Student: The target is an N-acetyltransferase from Staphylococcus auricularis: MRRIKAEDNEWIMTIAQLHETQLYEQGFVSEVTSFSTGLRAEMIYRRLYYEDDLIEAVFDHDQLAGVVWGHYDDQNQTVLIEFLYVEPEYRHQHIGTQLKQNLEQWAKEQGASAITSTVKVHNTEMVRLNQHLGYDIDQYVMRKSLTTDSEPNDKE

The starting design is a 66-residue minibinder: MLSSEKEYEEAFEEMENYAKSLIKQYREDGGISEKEFKEMLEIHMERYFELLRGYLLFRRFRRRRR

Modelled complex:
């Protein structure tokens, strides 16, 4: 496990690419470009250099296997998990647990009273991991569709 | 500095498309936070001014060619 520093330009670019790819896969952006990745990398650099965010990564040789990114909000004494990702081929190997436990230790060192994480409801493995690690559900984001597709049975 | 009017036109279009994407990311539930939106917007504006300054220099070099 390695702490990423502001000087790690190539790893910052790699993590920026990964973050933008996850936004694309989740439907938040329609494409990932070198421009969007470059802006993300600059944002990550500023978080590491000016705001002392924690980014730690696990590597298998030269391949990034997983990464966690935490931000300490000192006004609320809360660590926000900005990003947590484990490559599919490295899942179920306790890498996510290691990353979150290391983030929790860092959060204690910052004087944080809480850690917050956002998890999609269908990601049952991450929900289960969080509950095992002592997280409680804080709130739900609920959605009602106002568009209705025709269904064969409704036409009857 | 880019080397042609067309390259600058494409770069400005990319800037506009990114701004629209950033607004969409902020507008959607579960997208980016207000803090992240402001951070990315600030960086984008800085890159826009850099591109604009480069374009003005490009225009000056074109005027000096004979």
């Amino acid at each position: 496990m390695r702490r990423i520093k502001a000087e790690d330009n190539e790893w910052i670019m790699t993590i920026a690419q990964l973050h933008e790819t996850q936004l694309y896969e989740q439907g938040f952006v329609s494409e990932v470009t070198s421009f969007s990745t470059g802006l993300r990398a600059e944002m990550i650099y500023r978080r590491l250099y000016y705001e002392d965010d924690l980014i730690e990564a696990v590597f298998d040789h030269d391949q990034l296997a997983g990464v966690v990114w935490g931000h300490y909000d000192d006004q609320n004494q809360t660590v926000l998990i900005e990003f947590l990702y484990v490559e599919p081929e490295y899942r179920h190997q306790h890498i996510g647990t290691q990353l979150k436990q290391n983030l929790e230790q860092w959060a204690k060192e910052q004087g944080a009273s809480a850690i917050t994480s956002t998890v999609k409801v269908h990601n049952t493995e991450m929900v289960r991991l969080n509950q095992h690690l002592g997280y409680d559900i804080d709130q739900y984001v609920m959605r009602k569709s106002l568009t209705t597709d025709s269904e064969p049975n409704d036409k009857e | 500095m880019l080397s042609s009017e067309k390259e600058y036109e494409e770069a400005f279009e990319e800037m506009e498309n990114y701004a629209k994407s950033l607004i969409k990311q902020y507008r959607e539930d579960g997208g980016i936070s207000e803090k992240e939106f402001k951070e990315m917007l600030e960086i984008h504006m800085e890159r826009y001014f850099e591109l604009l300054r480069g374009y003005l220099l490009f225009r000056r070099f074109r005027r000096r060619r004979r």

How does it sit?

Tutor: Two binder helices lie against the target, mainly along its helix bearing Phe35, Leu39 and Met43. The binder's Tyr18, Met40 and Ile43 cover this hydrophobic strip, with salt bridges around it. All structures here are computed rather than measured, as is every verdict on whether binding rises, falls or holds.

Student: Is the predicted effect of alanine in place of the binder's Leu51 positive, negative or null?

Tutor: Positive, so this mutant becomes the working design. Neither side chain steadily touches the target. The binder's Gln25 newly meets the target's Phe28, but the contacts offer no direct explanation.

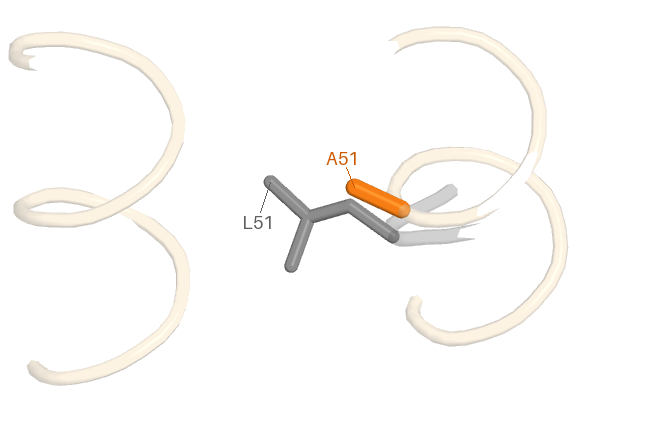
Alanine in place of Leu51, with the old side chain gray and the new orange; target residues, blue in close-ups, are too distant to appear. Only one of the repeated predictions is pictured each time, with dashes for its possible hydrogen bonds; only those that persist from model to model count as bonds in the text.

Student: True or false: with tyrosine in place of the binder's Arg47, predicted binding is weaker than the working design's.

Tutor: True. Tyrosine keeps contact with the target's Leu39 and adds Phe35, but gives up the salt bridge to its Glu42. That charge pair seems worth more than the ring contact.

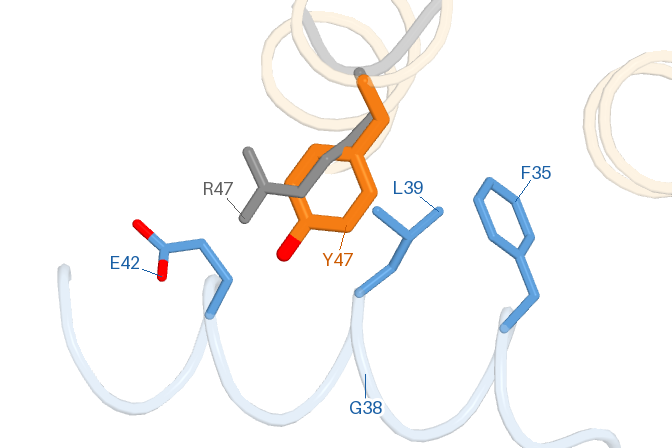
Tyrosine in place of Arg47, near the target's Phe35, Leu39 and Glu42.

Student: Describe how the mutant with tyrosine in place of the binder's Met40 compares.

Tutor: It is predicted to bind far more weakly, with no reliable placement on the target. Methionine lies against the target's Leu39, Arg40 and Met43, where a flexible hydrophobic chain probably fits better than a rigid ring.

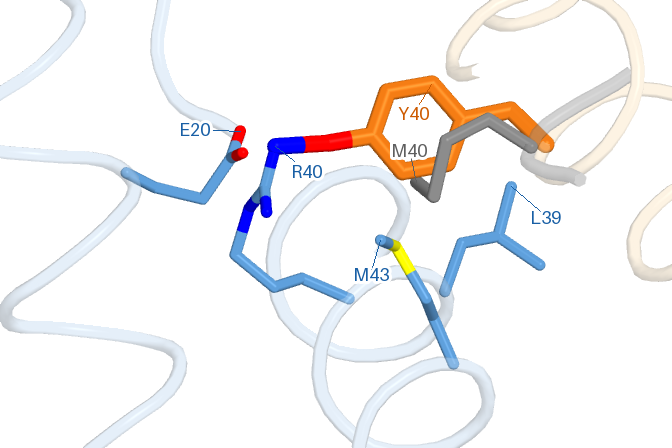
Tyrosine in place of Met40, near the target's Leu39, Arg40 and Met43.

Student: What is the effect of tryptophan in place of both Ile32 and Glu39 in the binder?

Tutor: Strongly negative in the prediction, and the binding mode becomes uncertain. Ile32 has no steady target contact, while Glu39 touches the target's Met43 and pairs with its Arg47. Lost charge or added bulk could matter, but the edits cannot be separated.

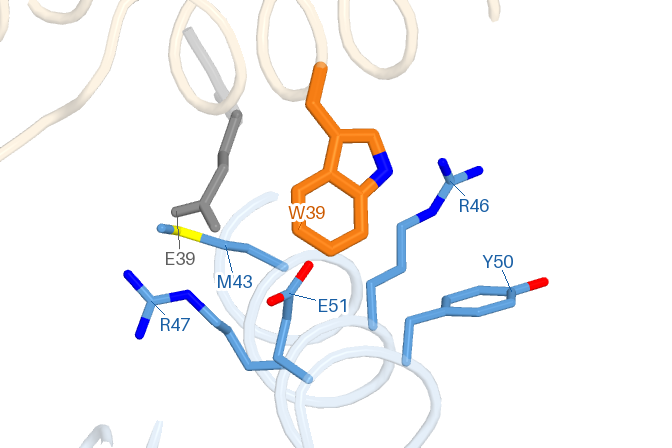
Tryptophan in place of Glu39, near the target's Met43, Arg47 and Glu51.

Student: True or false: aspartate in place of the binder's Tyr18 weakens predicted binding.

Tutor: True, by a wide margin, and no convincing complex emerges. The ring covers the target's Phe35, Ser36 and Leu39. Aspartate presumably loses that coverage and brings a charge to an oily surface.

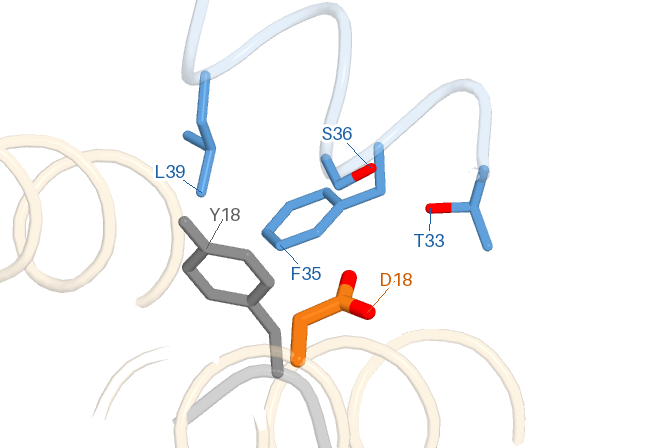
Aspartate in place of Tyr18, laid onto the earlier pose beside the target's Phe35, Ser36 and Leu39.

Student: How does glutamine in place of the binder's Met40 compare?

Tutor: Predicted binding is far weaker, without a dependable pose. Glutamine is about methionine's size, but polar. Taken with tyrosine, this suggests that the site between the target's Leu39 and Met43 needs both a slender shape and a nonpolar surface.

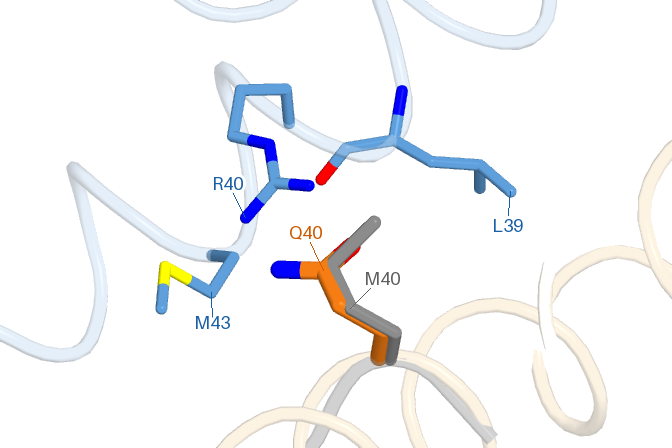
Glutamine in place of Met40, laid onto the earlier pose beside the target's Leu39, Arg40 and Met43.

Student: Is threonine in place of the binder's Lys35 positive, negative or null?

Tutor: Strongly negative, by prediction. Lysine forms a salt bridge with the target's Glu51 and touches its His71, while threonine makes no steady contact. Reach and charge apparently outweigh lysine's awkward closeness to the target's positive Arg47.

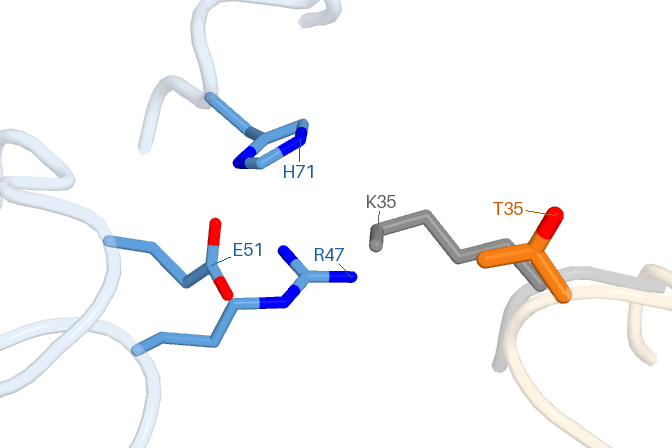
Threonine in place of Lys35, near the target's Arg47, Glu51 and His71.

Student: True or false: a binder with glutamine in place of Lys35 and asparagine in place of Ile43 is predicted to bind less tightly.

Tutor: True, much less, and its position is unresolved. Glutamine lacks the charge that pairs with the target's Glu51. Asparagine puts a polar group where isoleucine nestles among the target's Leu39, Glu42, Met43 and Arg46. Either could be responsible.

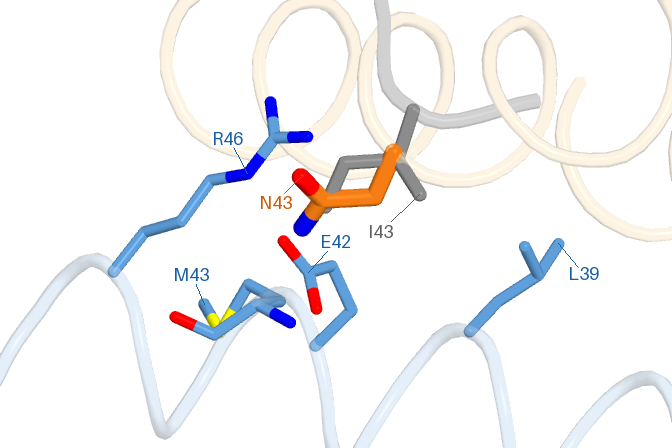
Asparagine in place of Ile43, laid onto the earlier pose beside the target's Leu39, Glu42, Met43 and Arg46.

Student: Describe the mutant with aspartate in place of the binder's Gln25.

Tutor: It is expected to bind far more weakly. Aspartate keeps the target's Val29 and gains hydrogen bonds to Ser30, but loses Phe28. The binder's Glu28 also leaves that ring, and its Glu36 leaves the target's Met43. The new polar contacts may come at the expense of fit.

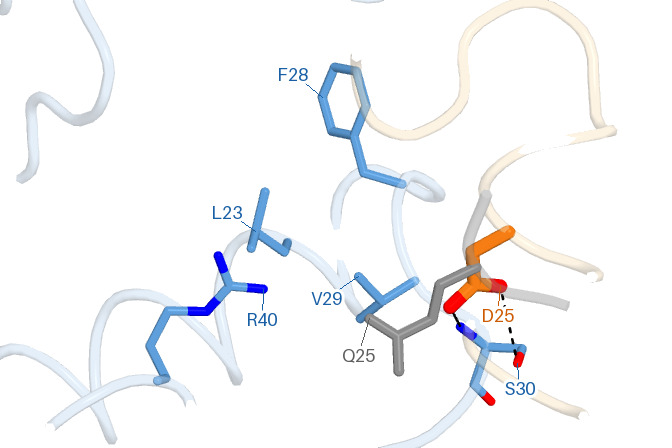
Aspartate in place of Gln25, near the target's Phe28, Val29 and Ser30.

Student: What effect does phenylalanine in place of the binder's His44 have?

Tutor: A positive predicted effect, and it joins the working design. Histidine touches only the target's Phe35, whereas phenylalanine also reaches Leu39, and a nonpolar ring plausibly suits both. The binder's Glu14 gains hydrogen bonds to the target's Thr33 and Phe35 backbone, though contacts with the target's Phe28 and Val29 disappear.

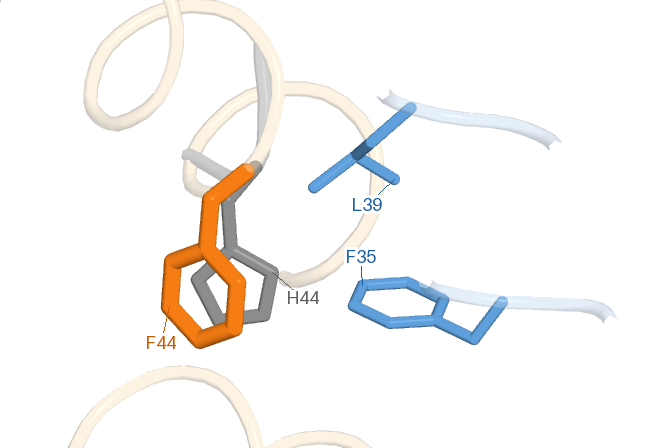
Phenylalanine in place of His44, near the target's Phe35 and Leu39.

Student: True or false: tyrosine in place of the binder's Met40, with aspartate in place of its Phe44, lowers predicted affinity.

Tutor: True, severely, leaving no trustworthy arrangement. Both original residues touch the target's Leu39. Tyrosine alone is already damaging in the earlier mutant, so aspartate's share is unknown, though a charge seems ill suited there.

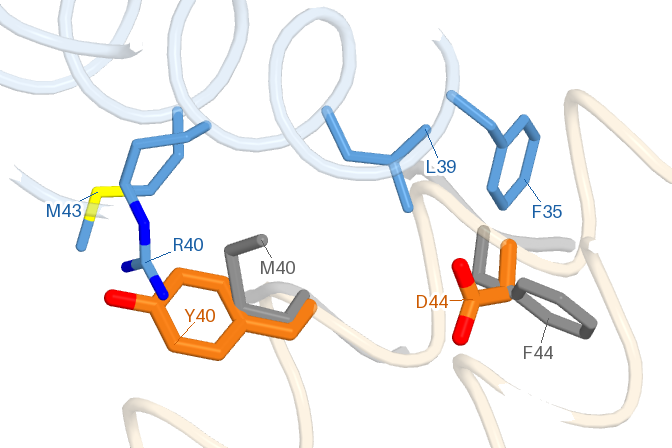
Tyrosine in place of Met40 and aspartate in place of Phe44, laid onto the earlier pose beside the target's Phe35, Leu39 and Met43.

Student: How does tyrosine in place of the binder's Glu39 compare?

Tutor: Modelled binding is far weaker. Tyrosine touches the target's Met43 and Arg46 and hydrogen-bonds to its Glu51. However, the salt bridge to the target's Arg47 goes, as does the one between the binder's Lys35 and that Glu51. Glutamate appears to support a network of charges.

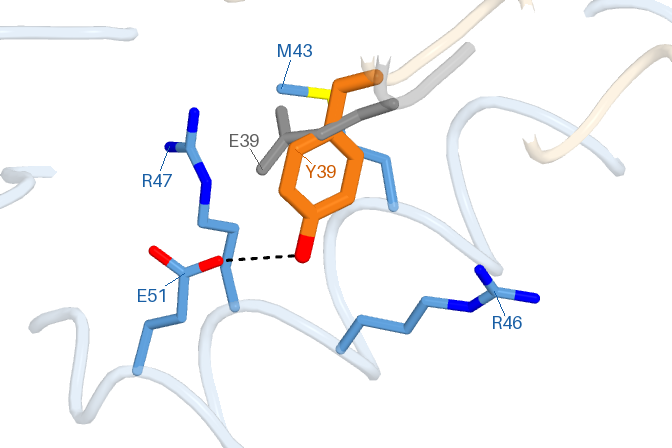
Tyrosine in place of Glu39, near the target's Met43, Arg46, Arg47 and Glu51.

Student: Is methionine in place of the binder's Arg47 positive, negative or null?

Tutor: Negative, in the model. Methionine preserves contact with the target's Phe35 and Leu39 but cannot pair with Glu42. As with tyrosine, the missing charge is the likely cost.

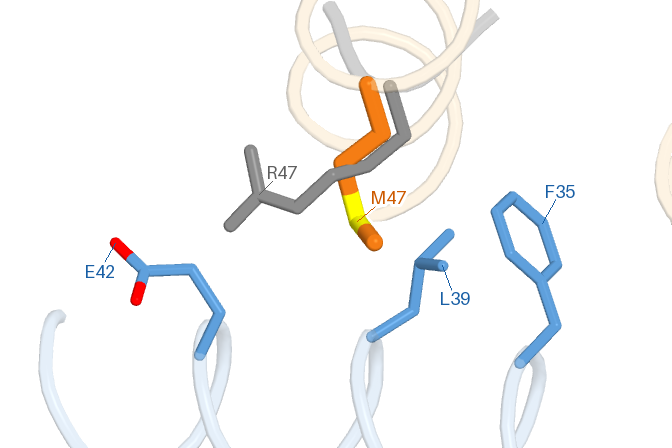
Methionine in place of Arg47, near the target's Phe35, Leu39 and Glu42.

Student: True or false: tyrosine in place of the binder's Phe44 weakens computed binding.

Tutor: False; predicted binding is roughly equal, and phenylalanine stays. Both rings meet the target's Phe35 and Leu39, so the hydroxyl seems tolerated without adding anything.

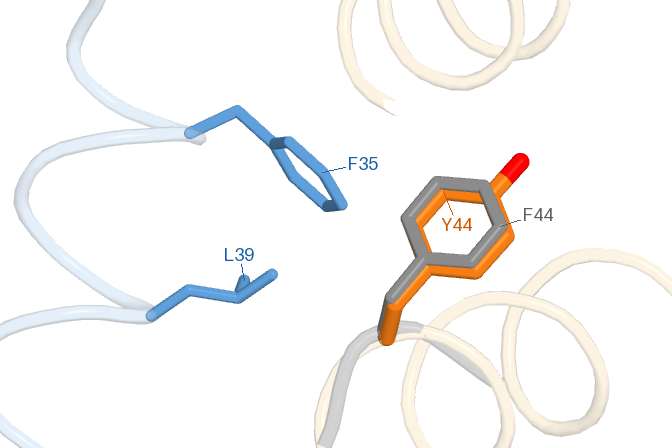
Tyrosine in place of Phe44, near the target's Phe35 and Leu39.

Student: Describe the binder with threonine in place of Glu39 and leucine in place of Arg47.

Tutor: It is predicted to bind far more weakly, with no credible docked position. The edits remove the partners of the target's Arg47 and Glu42, respectively. That fits the other results at these positions, though neither edit is isolated.

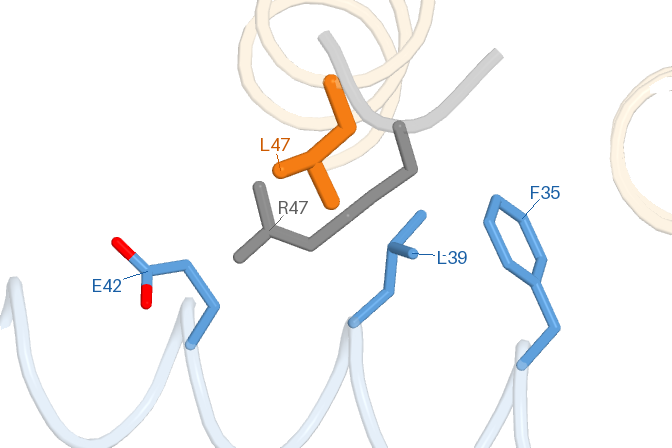
Leucine in place of Arg47, near the target's Phe35, Leu39 and Glu42.

Student: What is the effect of isoleucine in place of Gly31 and threonine in place of Ser33, in the binder's loop?

Tutor: Positive, by prediction, and both enter the working design. Isoleucine reaches the target's Phe28, which glycine does not, and the binder's Asp29 now touches it too. Binder position 33 has no steady contact either way. Covering the ring may help, but the credit belongs to the pair.

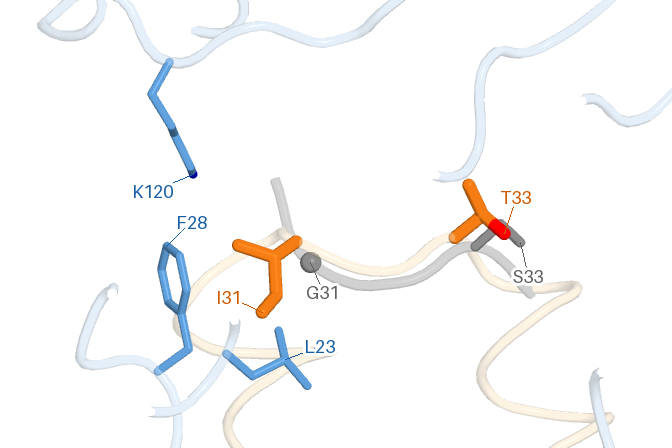
Isoleucine in place of Gly31 and threonine in place of Ser33, with the target's Leu23, Phe28 and Lys120.

Student: True or false: tyrosine in place of the binder's Asp29 reduces predicted affinity.

Tutor: False; it is predicted to be about the same, so aspartate stays. Both touch the target's Phe28, suggesting a tolerant position.

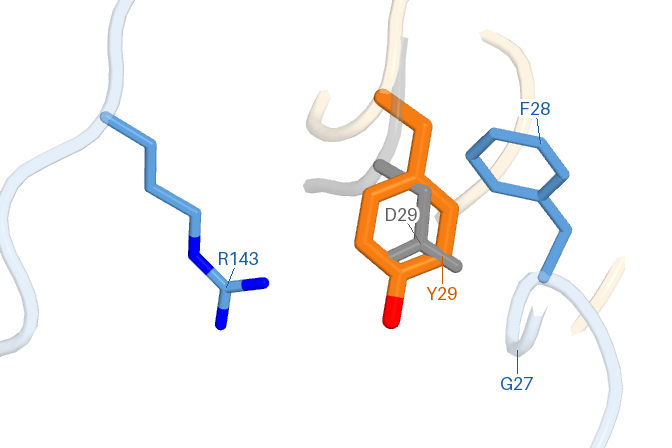
Tyrosine in place of Asp29, near the target's Gly27, Phe28 and Arg143.

Student: How does the binder compare with threonine in place of Ile31 and valine in place of Ile43?

Tutor: Its expected binding is far weaker. Threonine still touches the target's Phe28, but the shorter valine loses Met43. The binder's Asp29 and Glu36 also lose those two target residues, respectively. Thinner hydrophobic coverage at either site could explain it.

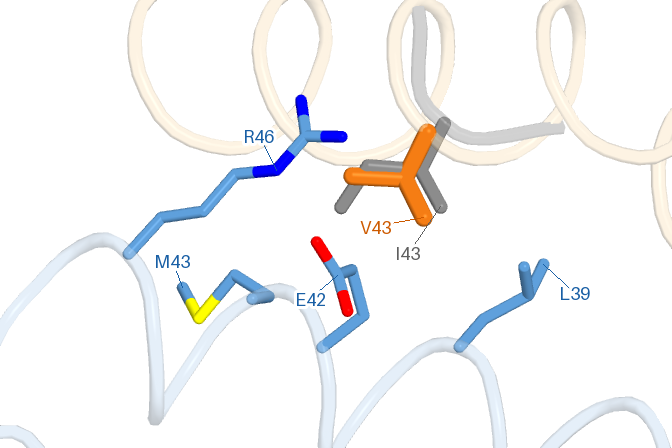
Valine in place of Ile43, near the target's Leu39, Glu42, Met43 and Arg46.

Student: Is alanine in place of the binder's Phe49 positive, negative or null?

Tutor: Essentially null in the prediction, so phenylalanine stays. Neither residue steadily contacts the target.

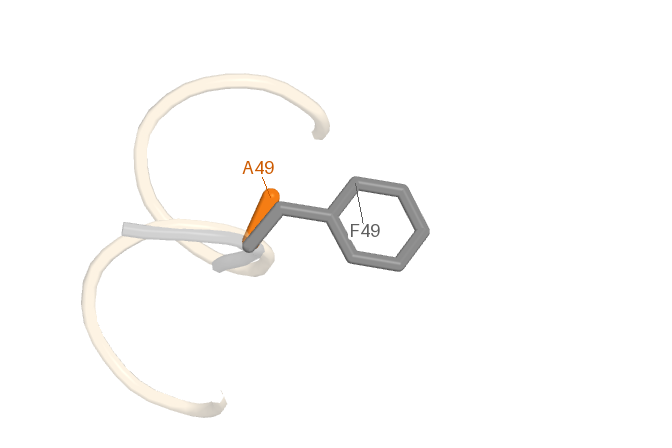
Alanine in place of Phe49, with no target residue close enough to draw.

Student: Which design is best overall?

Tutor: The one carrying Ile31, Thr33, Phe44 and Ala51. It has a confidently modelled interface and is predicted to bind far better than the start: MLSSEKEYEEAFEEMENYAKSLIKQYREDGIITEKEFKEMLEIFMERYFEALRGYLLFRRFRRRRR

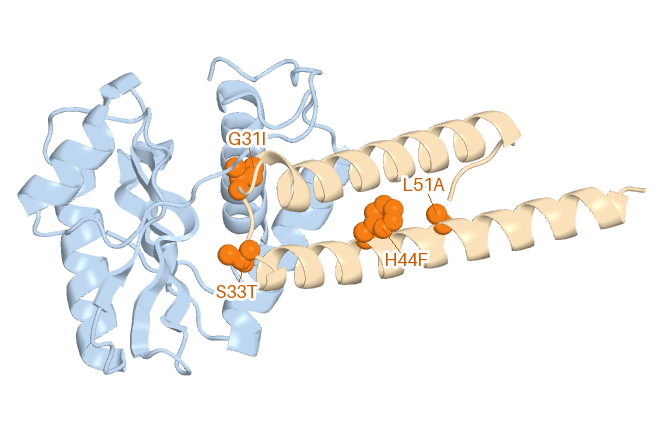
The final complex, with the target pale blue, the binder pale orange and the changed side chains as orange spheres.

Student: What does this target want from a binder?

Tutor: The predictions favor close hydrophobic coverage of its Phe35, Leu39 and Met43. On the binder, that means a ring at 18, slender methionine at 40, probably isoleucine at 43, and phenylalanine or tyrosine at 44. Isoleucine at 31, accompanied by threonine at 33, extends coverage to the target's Phe28.

Around that core, they favor matched charges: binder Lys35 with target Glu51, binder Glu39 with target Arg47, and binder Arg47 with target Glu42. They disfavor aspartate at binder positions 18 and 25, a polar or bulky residue at 40, and trading those salt bridges for uncharged side chains, even ones that make new contacts.